# Reading an antibody's interface with thioredoxin

A tryptophan sits just ahead of the two active-site cysteines in thioredoxin from *Wallemia mellicola*, offering a broad aromatic surface to a binder. The binder here is an antibody Fv.

The target sequence: MTEIVHVKDLEQFKTLVGSSKPTIVKAEAEWCGPCKMIAPIVKKLADATPQVQFISFDVDEASDIAEALSIRSMPTFFLYKSGEKIDQFSGATPPQVQAFVKKAAELVQ

The starting Fv: VH: QVQLQQPGTELVKPGASVKLSCKASGYTSTILVMHWVKQRPGQGLEWIGHIHVKKGRTNYNEKFKRMATLTVDKSSSTAYMQLSSLTSEDSAVYYCARVENPDTGGMEYWGQGTSVTVSS VL: EIQMTQTTSSLSASLGDRVTISCRASQDINNSLNWYQQKPDGTVKLLIYYTNKHYSGVPSRFSGSGSGTDYSLTISNLEQEDIATYFCQQDNEISSTFGGGTKLEIK

Predicted structure:
Amino acid sequence: MTEIVHVKDLEQFKTLVGSSKPTIVKAEAEWCGPCKMIAPIVKKLADATPQVQFISFDVDEASDIAEALSIRSMPTFFLYKSGEKIDQFSGATPPQVQAFVKKAAELVQ
Amino acid sequence: QVQLQQPGTELVKPGASVKLSCKASGYTSTILVMHWVKQRPGQGLEWIGHIHVKKGRTNYNEKFKRMATLTVDKSSSTAYMQLSSLTSEDSAVYYCARVENPDTGGMEYWGQGTSVTVSS
Amino acid sequence: EIQMTQTTSSLSASLGDRVTISCRASQDINNSLNWYQQKPDGTVKLLIYYTNKHYSGVPSRFSGSGSGTDYSLTISNLEQEDIATYFCQQDNEISSTFGGGTKLEIK
């Protein structure tokens, strides 16, 4: 079972996305309806994909991360590997999230 | 049920400021966000910004960022919007609207609006 | 910022009619589209959120559809109480925007 790490600290964020393990980052807010709707799918994909690290942050809680990533819409997903941003998208459709996780998993090898 | 109480009218001179109130009667700790919306006579709705009720975090429409300031007084369950340097283009009805249930993401409950008139 | 366009500013229809109100976004808004009803007295209510989901207590004759940049609200079997102005709103971005509104009148 893969835990989605909730990050509040920019330095912790930098450390986690610096991993050689592909990392999916979800930017969210308490008032974001689509963020809530997609959460069970993200959890299911995280549980099924232990080779990929999953982290999240709340834009009202971690404003320094939100500013560093220039968050304008939510949810927004980022793919990192070894500290580099590989891809991102904004949206909450299951097919988009599934494809994004698949892309992350393919970076493992 | 939670109702939002707004004063009916405000008369203001050009160049002045006004502070509009939005009091939540029957307020609970479940209110997440308070939005503010402008409507000029015979015109559509414009989003001004919102404030996270518990955290005080604000987000503004860039158009209003230099004239609007959102605050919340938790002890009185009242949200405020201060508008500064008013011109005749700021004559409008100003609504507050709240989000309580994050699953909807929409502005679930609206006040009746305050009619602001800017004239000399 | 994302522009929301409702090209029809007013619409007249008869009781019992089916009407469709269109809303177009200047870019993909990922189904983050809400519909509001503003009665002539100024009262505003949420009808539809996230394109097609009904808010509590909204009659089933209201339905929403769309994707990408093109969205619509359909009102079936028009009733007298449906006299109102209807606004779409995107909340895909933190900086939200509304359409210009469509005023519905009953002949």

All structures and binding effects described here are computed predictions, and none has been measured. HC and LC mark the antibody's heavy- and light-chain residues, numbered sequentially along each chain. Unprefixed residues belong to thioredoxin.

At the start, that tryptophan, W31, lies against HC V33, HC H50 and LC I94. Each candidate is built on the incumbent, the best design so far, and its substitutions carry forward only if it takes over.

## The acidic patch and the heavy-chain loops

Does HC K55Y/LC E93Q tend to improve or spoil binding?

Prediction: It tends to spoil it. HC K55 in CDR-H2 gives up a salt bridge to D58 for tyrosine packing on D60 and E61, while LC E93 in CDR-L3 loses its bridge to R72. Removing both charge pairs may cost more than the ring returns.

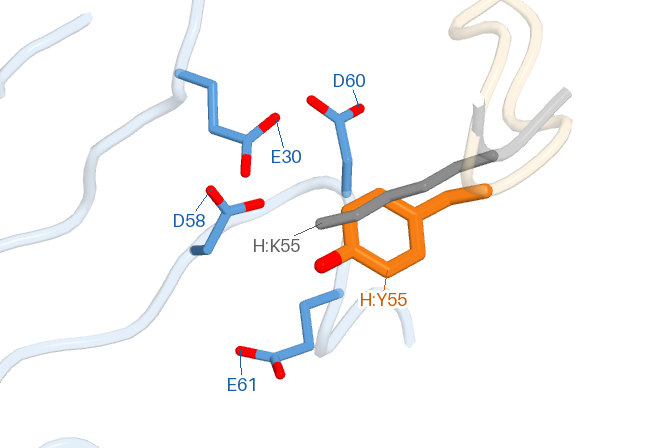
HC K55Y near D58, D60 and E61, with the old side chain gray, the new one orange and target residues blue. Throughout, dashed lines are the polar contacts of just the one model drawn; the text follows the consensus of the predictions, so the two can differ.

Does HC K55Y/HC D103Y give better affinity than the incumbent has?

Prediction: No, poorer affinity. The D58 bridge goes again. In CDR-H3, HC Y103 rests against K36, which the aspartate only grazed, but the added packing apparently falls short.

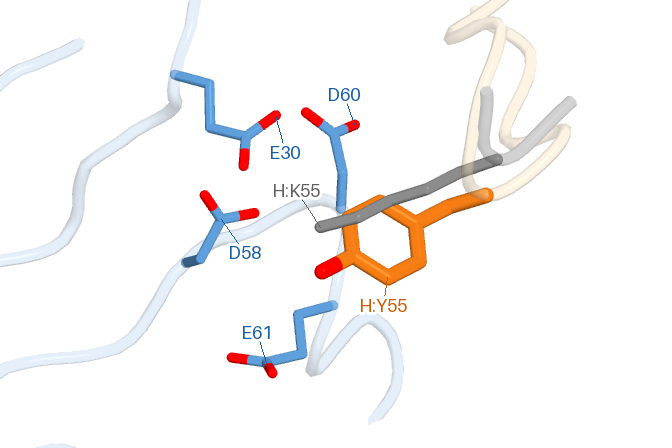
HC K55Y beside E30, D58, D60 and E61.

Does HC K55E/HC G105R make the binder less effective?

Prediction: Yes, far less effective. No reliable pose emerges, so explanations are tentative. Glutamate would face the like charges of D58 and D60, and arginine may not fit where the CDR-H3 glycine skims W31 and G33.

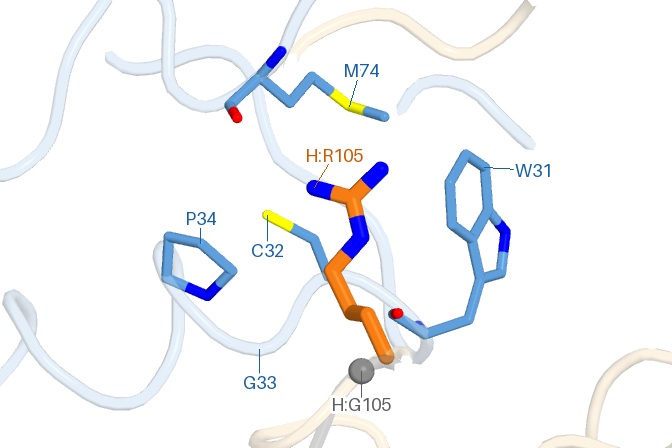
HC G105R laid onto the incumbent's pose, near W31, G33 and P34.

## Around W31

How does HC V33F/LC N30S stack up against the incumbent?

Prediction: Far behind it. In CDR-L1, serine preserves the asparagine's contacts with S90 and G91. In CDR-H1, phenylalanine reaches E30 as well as W31, but HC H52 and HC K55 lose contact with D60, and the D58 bridge breaks. The larger ring may displace the neighboring loop.

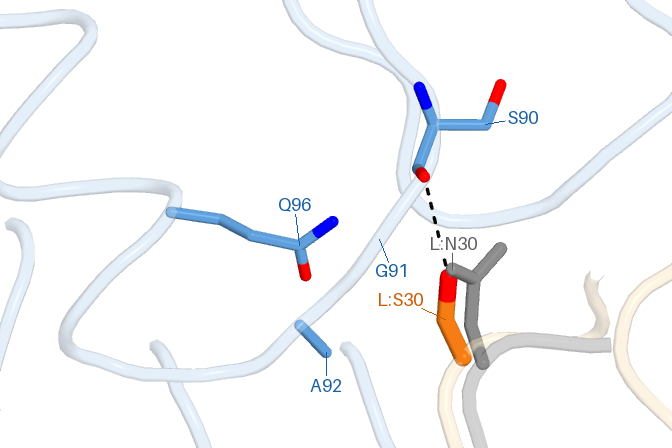
LC N30S beside S90, G91 and A92.

Does HC L32I/HC H52F tend to improve or spoil binding?

Prediction: It tends to spoil it badly. Isoleucine sits more snugly on W31 than leucine did, and phenylalanine meets E30, W31 and D60. However, the histidine's hydrogen bond to E30 and the D58 bridge vanish. Although HC K54 gains a bridge to E30, a nonpolar ring may be poorly suited to these acidic surroundings.

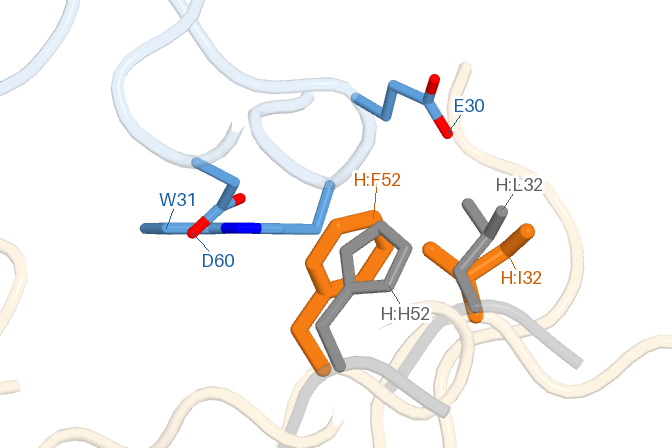
HC L32I/HC H52F with E30, W31 and D60.

Does HC L32W/HC G105Q give better affinity than the incumbent has?

Prediction: No, much poorer affinity. Both original residues only brush W31, and the variant cannot be placed with confidence. Crowding by either larger side chain is plausible.

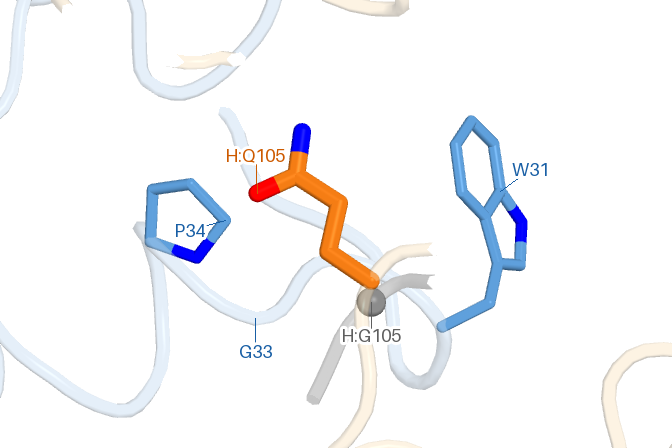
HC G105Q near W31, G33 and P34.

Does HC G105F/LC I94W make the binder less effective?

Prediction: Yes, far less effective. LC I94 normally nestles among W31, R72 and M74, with a backbone hydrogen bond to R72. The variant has no dependable pose, perhaps because one or both rings overfill the space around W31.

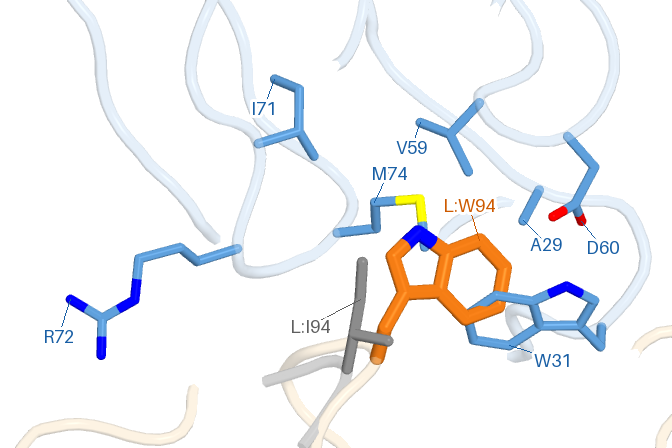
LC I94W laid onto the incumbent's pose, among W31, I71, R72 and M74.

## The light chain beside G91

How does LC N30D stack up against the incumbent?

Prediction: Behind it. Aspartate stays on G91 but hydrogen-bonds to the backbone of A92 instead of S90. HC P102 also loses its backbone bond to G33, suggesting a shift that reaches across the interface.

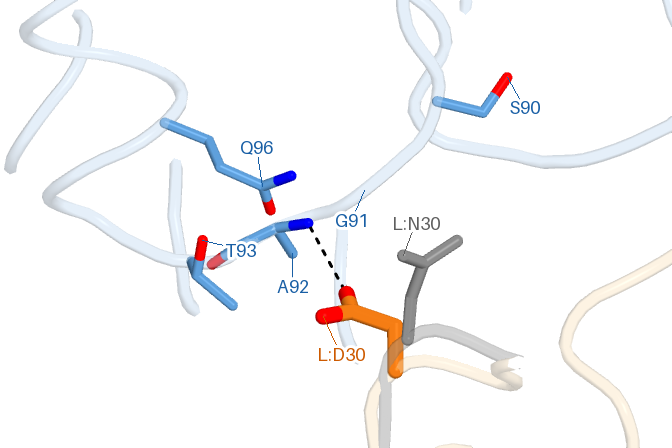
LC N30D beside S90, G91 and A92.

Does LC N30T/LC Y50P tend to improve or spoil binding?

Prediction: It tends to spoil it severely. Threonine loses the S90 bond and hardly reaches G91. In CDR-L2, proline gives up the tyrosine's packing on P34 and M37, probably leaving that hydrophobic patch poorly covered.

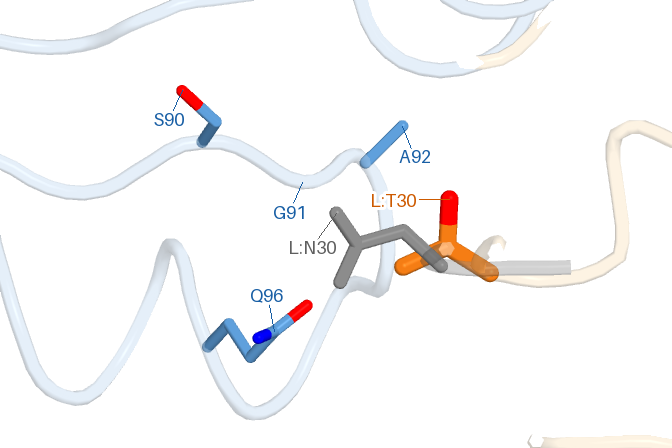
LC N30T near S90, G91, A92 and Q96.

## The heavy chain at D60 and K36

Does HC H52N/HC K55Y give better affinity than the incumbent has?

Prediction: Yes, better affinity, and this becomes the incumbent. HC N52 hydrogen-bonds to D60, where histidine bonded to E30. HC Y55 trades the D58 bridge for packing on D60 and E61, and HC R57 gains a D60 salt bridge and contact with V59. Since the same tyrosine appears in two losing candidates, its value may depend on a small polar neighbor.

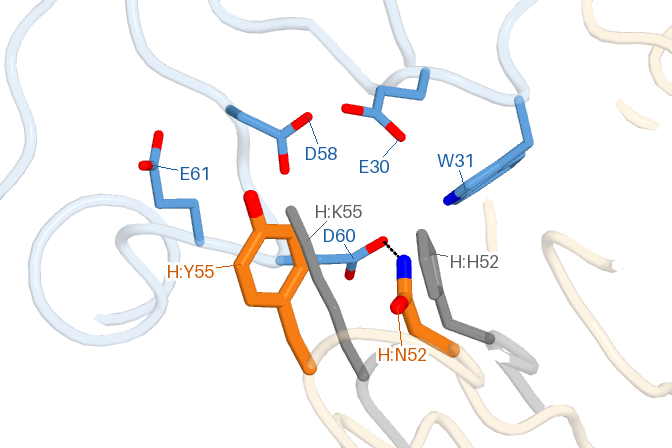
HC H52N/HC K55Y with E30, D58, D60 and E61.

Does HC P102F make the binder less effective?

Prediction: Yes, far less effective. Proline lies against K36, which the larger phenylalanine scarcely reaches, and HC R57 slips off V59. Proline's rigidity may help hold CDR-H3 in shape.

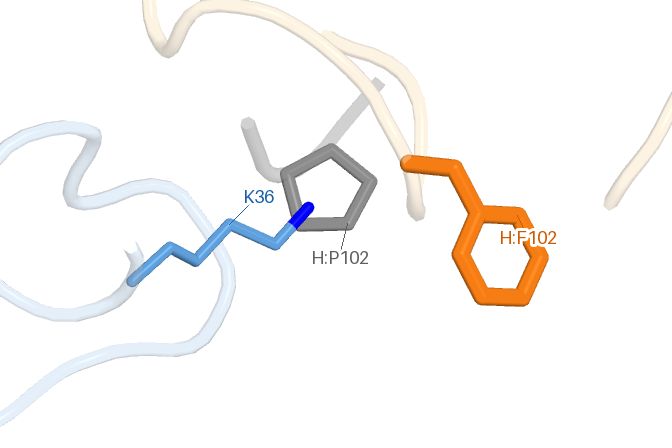
HC P102F near K36, with the incumbent laid onto the new pose.

## CDR-L3 along R72 to M74

How does LC E93Q/LC I94Q stack up against the incumbent?

Prediction: Far behind it. LC Q93 touches R72 and S73 but cannot form the glutamate's salt bridge. LC Q94 keeps the backbone bond to R72 and adds a bond to the I71 backbone, yet puts a polar amide against W31 and M74. Lost charge and lost hydrophobicity could both contribute.

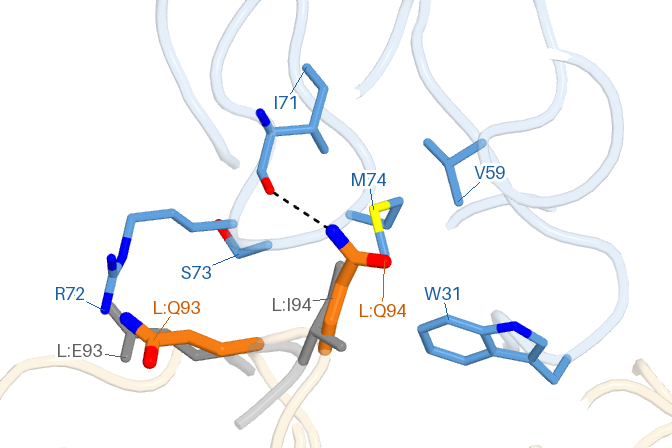
LC E93Q/LC I94Q with W31, I71, R72, S73 and M74.

Does LC N92F tend to improve or spoil binding?

Prediction: It tends to improve it, so the substitution joins the incumbent. The asparagine by now only skims R72, S73 and M74. Phenylalanine packs against S73 and S90 and restores the starting design's backbone bond to M74, while LC N30 gains bonds to A92 and Q96. The ring seems to fill a gap and settle both loops.

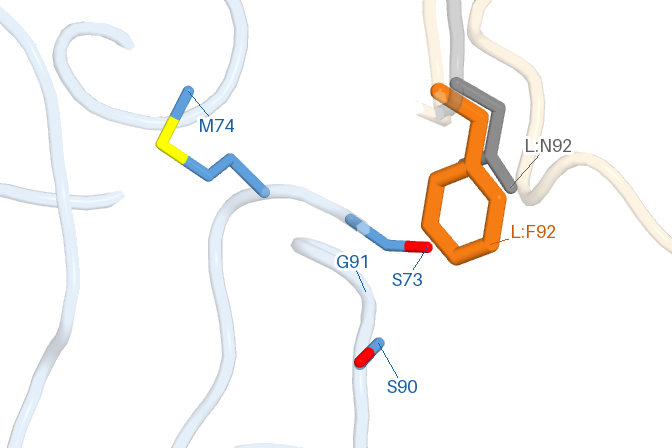
LC N92F among S73, M74, S90 and G91.

## CDR-L1 and the stretch from S90 to Q96

Does LC N30F/LC E93L give better affinity than the incumbent has?

Prediction: No, poorer affinity. Phenylalanine lies on G91 and Q96 without the asparagine's hydrogen bonds, and leucine exchanges the R72 bridge for contact with S73. Packing appears to be a poor replacement for these polar interactions.

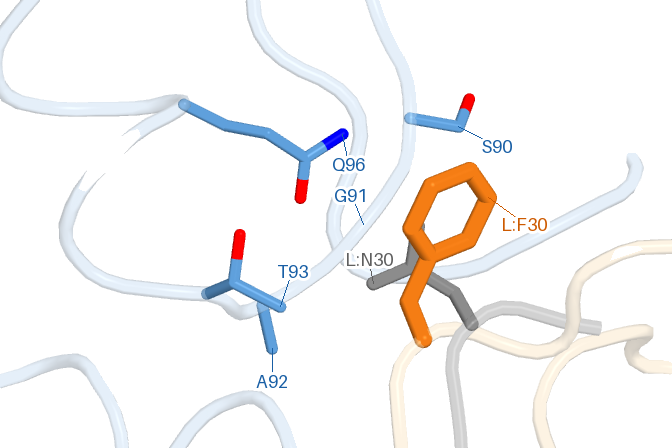
LC N30F beside G91, A92 and Q96.

Does HC N52S/LC N30D make the binder less effective?

Prediction: No, about equally effective, and the incumbent stays. Serine touches D60 without hydrogen-bonding to it. Aspartate keeps the G91 and A92 contacts but drops the Q96 bond. Neither lost bond looks essential.

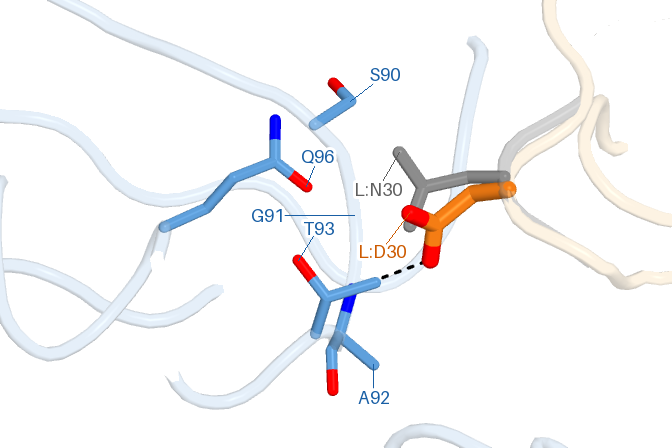
LC N30D near G91, A92 and Q96.

How does HC Y55N/LC N30Y stack up against the incumbent?

Prediction: Behind it. HC N55 is left grazing D60 where tyrosine covered D60 and E61, and HC R57 lets go of V59 and S63. LC Y30 lies across S90, G91 and Q96 but forfeits the asparagine's hydrogen bonds. Either change could be responsible.

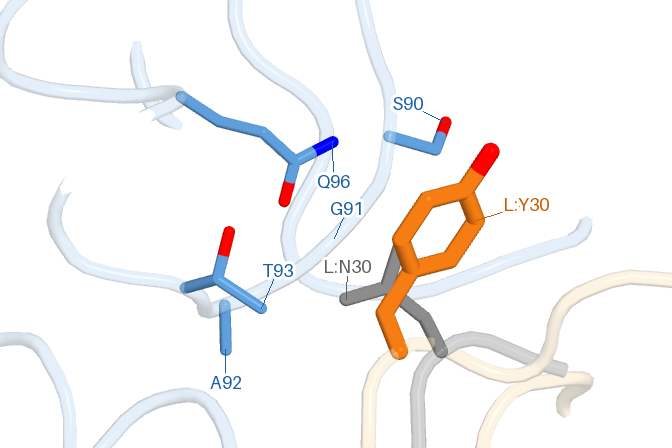
LC N30Y beside S90, G91 and Q96.

Does LC N30S/LC I94T tend to improve or spoil binding?

Prediction: It tends to spoil it. Serine retains the asparagine's contacts, whereas threonine keeps W31 and the backbone bond but stops packing on I71 and R72. HC L32 and HC K54 also lose their hold around E30. That points toward the threonine, though it is not tested alone.

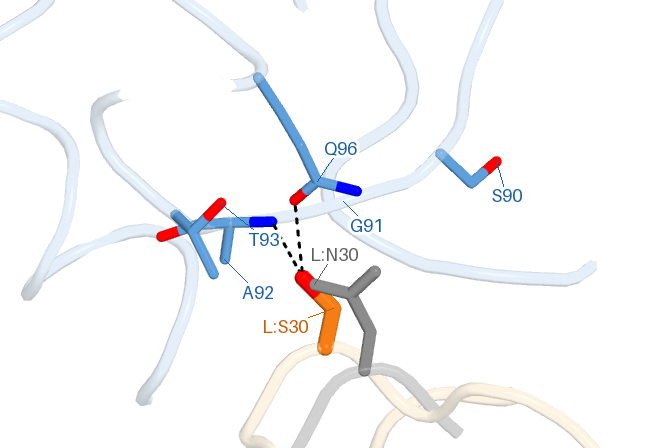
LC N30S near G91, A92 and Q96.

Does LC N30D alone give better affinity than the current incumbent has?

Prediction: No, about equal affinity, so it is not kept. The G91 packing and A92 bond survive while the Q96 bond goes. The same substitution hurts the starting design, perhaps because there it costs bonds to S90 and G33 that this incumbent already lacks.

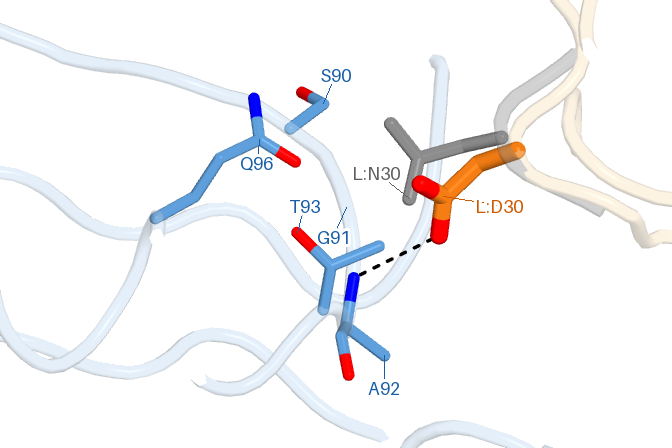
LC N30D with S90, G91, A92 and Q96.

## The whole interface

The best design carries HC H52N/HC K55Y/LC N92F. It has a confidently modelled interface and is predicted to bind far better than the start.

Its sequence: VH: QVQLQQPGTELVKPGASVKLSCKASGYTSTILVMHWVKQRPGQGLEWIGHINVKYGRTNYNEKFKRMATLTVDKSSSTAYMQLSSLTSEDSAVYYCARVENPDTGGMEYWGQGTSVTVSS VL: EIQMTQTTSSLSASLGDRVTISCRASQDINNSLNWYQQKPDGTVKLLIYYTNKHYSGVPSRFSGSGSGTDYSLTISNLEQEDIATYFCQQDFEISSTFGGGTKLEIK

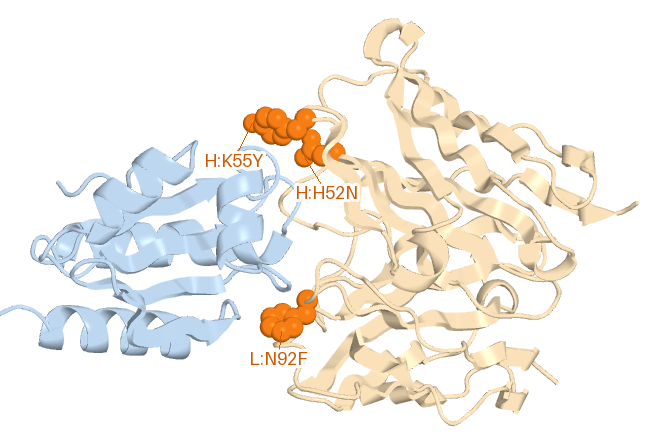
The final complex, with thioredoxin pale blue, the Fv pale orange and the substituted side chains as orange spheres.

The predictions favor a close fit around W31, supplied by HC L32, HC V33, HC H50 and a hydrophobic LC I94. At D60 and E61, they favor a small polar residue at HC 52 together with tyrosine at HC 55, supported by HC R57. Along R72 to M74, they favor an aromatic ring at LC 92, an acid at LC 93 and backbone hydrogen bonds from CDR-L3. At the edges, the preferred design keeps HC P102 on K36, LC Y50 over P34 and M37, and asparagine at LC 30, where aspartate does about as well in the final setting.

The predictions argue against replacing HC P102 with phenylalanine. They also discourage bulk at HC 33 or HC 105, rings at LC 30, a polar or oversized LC 94, and loss of the R72 salt bridge, although these warnings all rest on paired substitutions.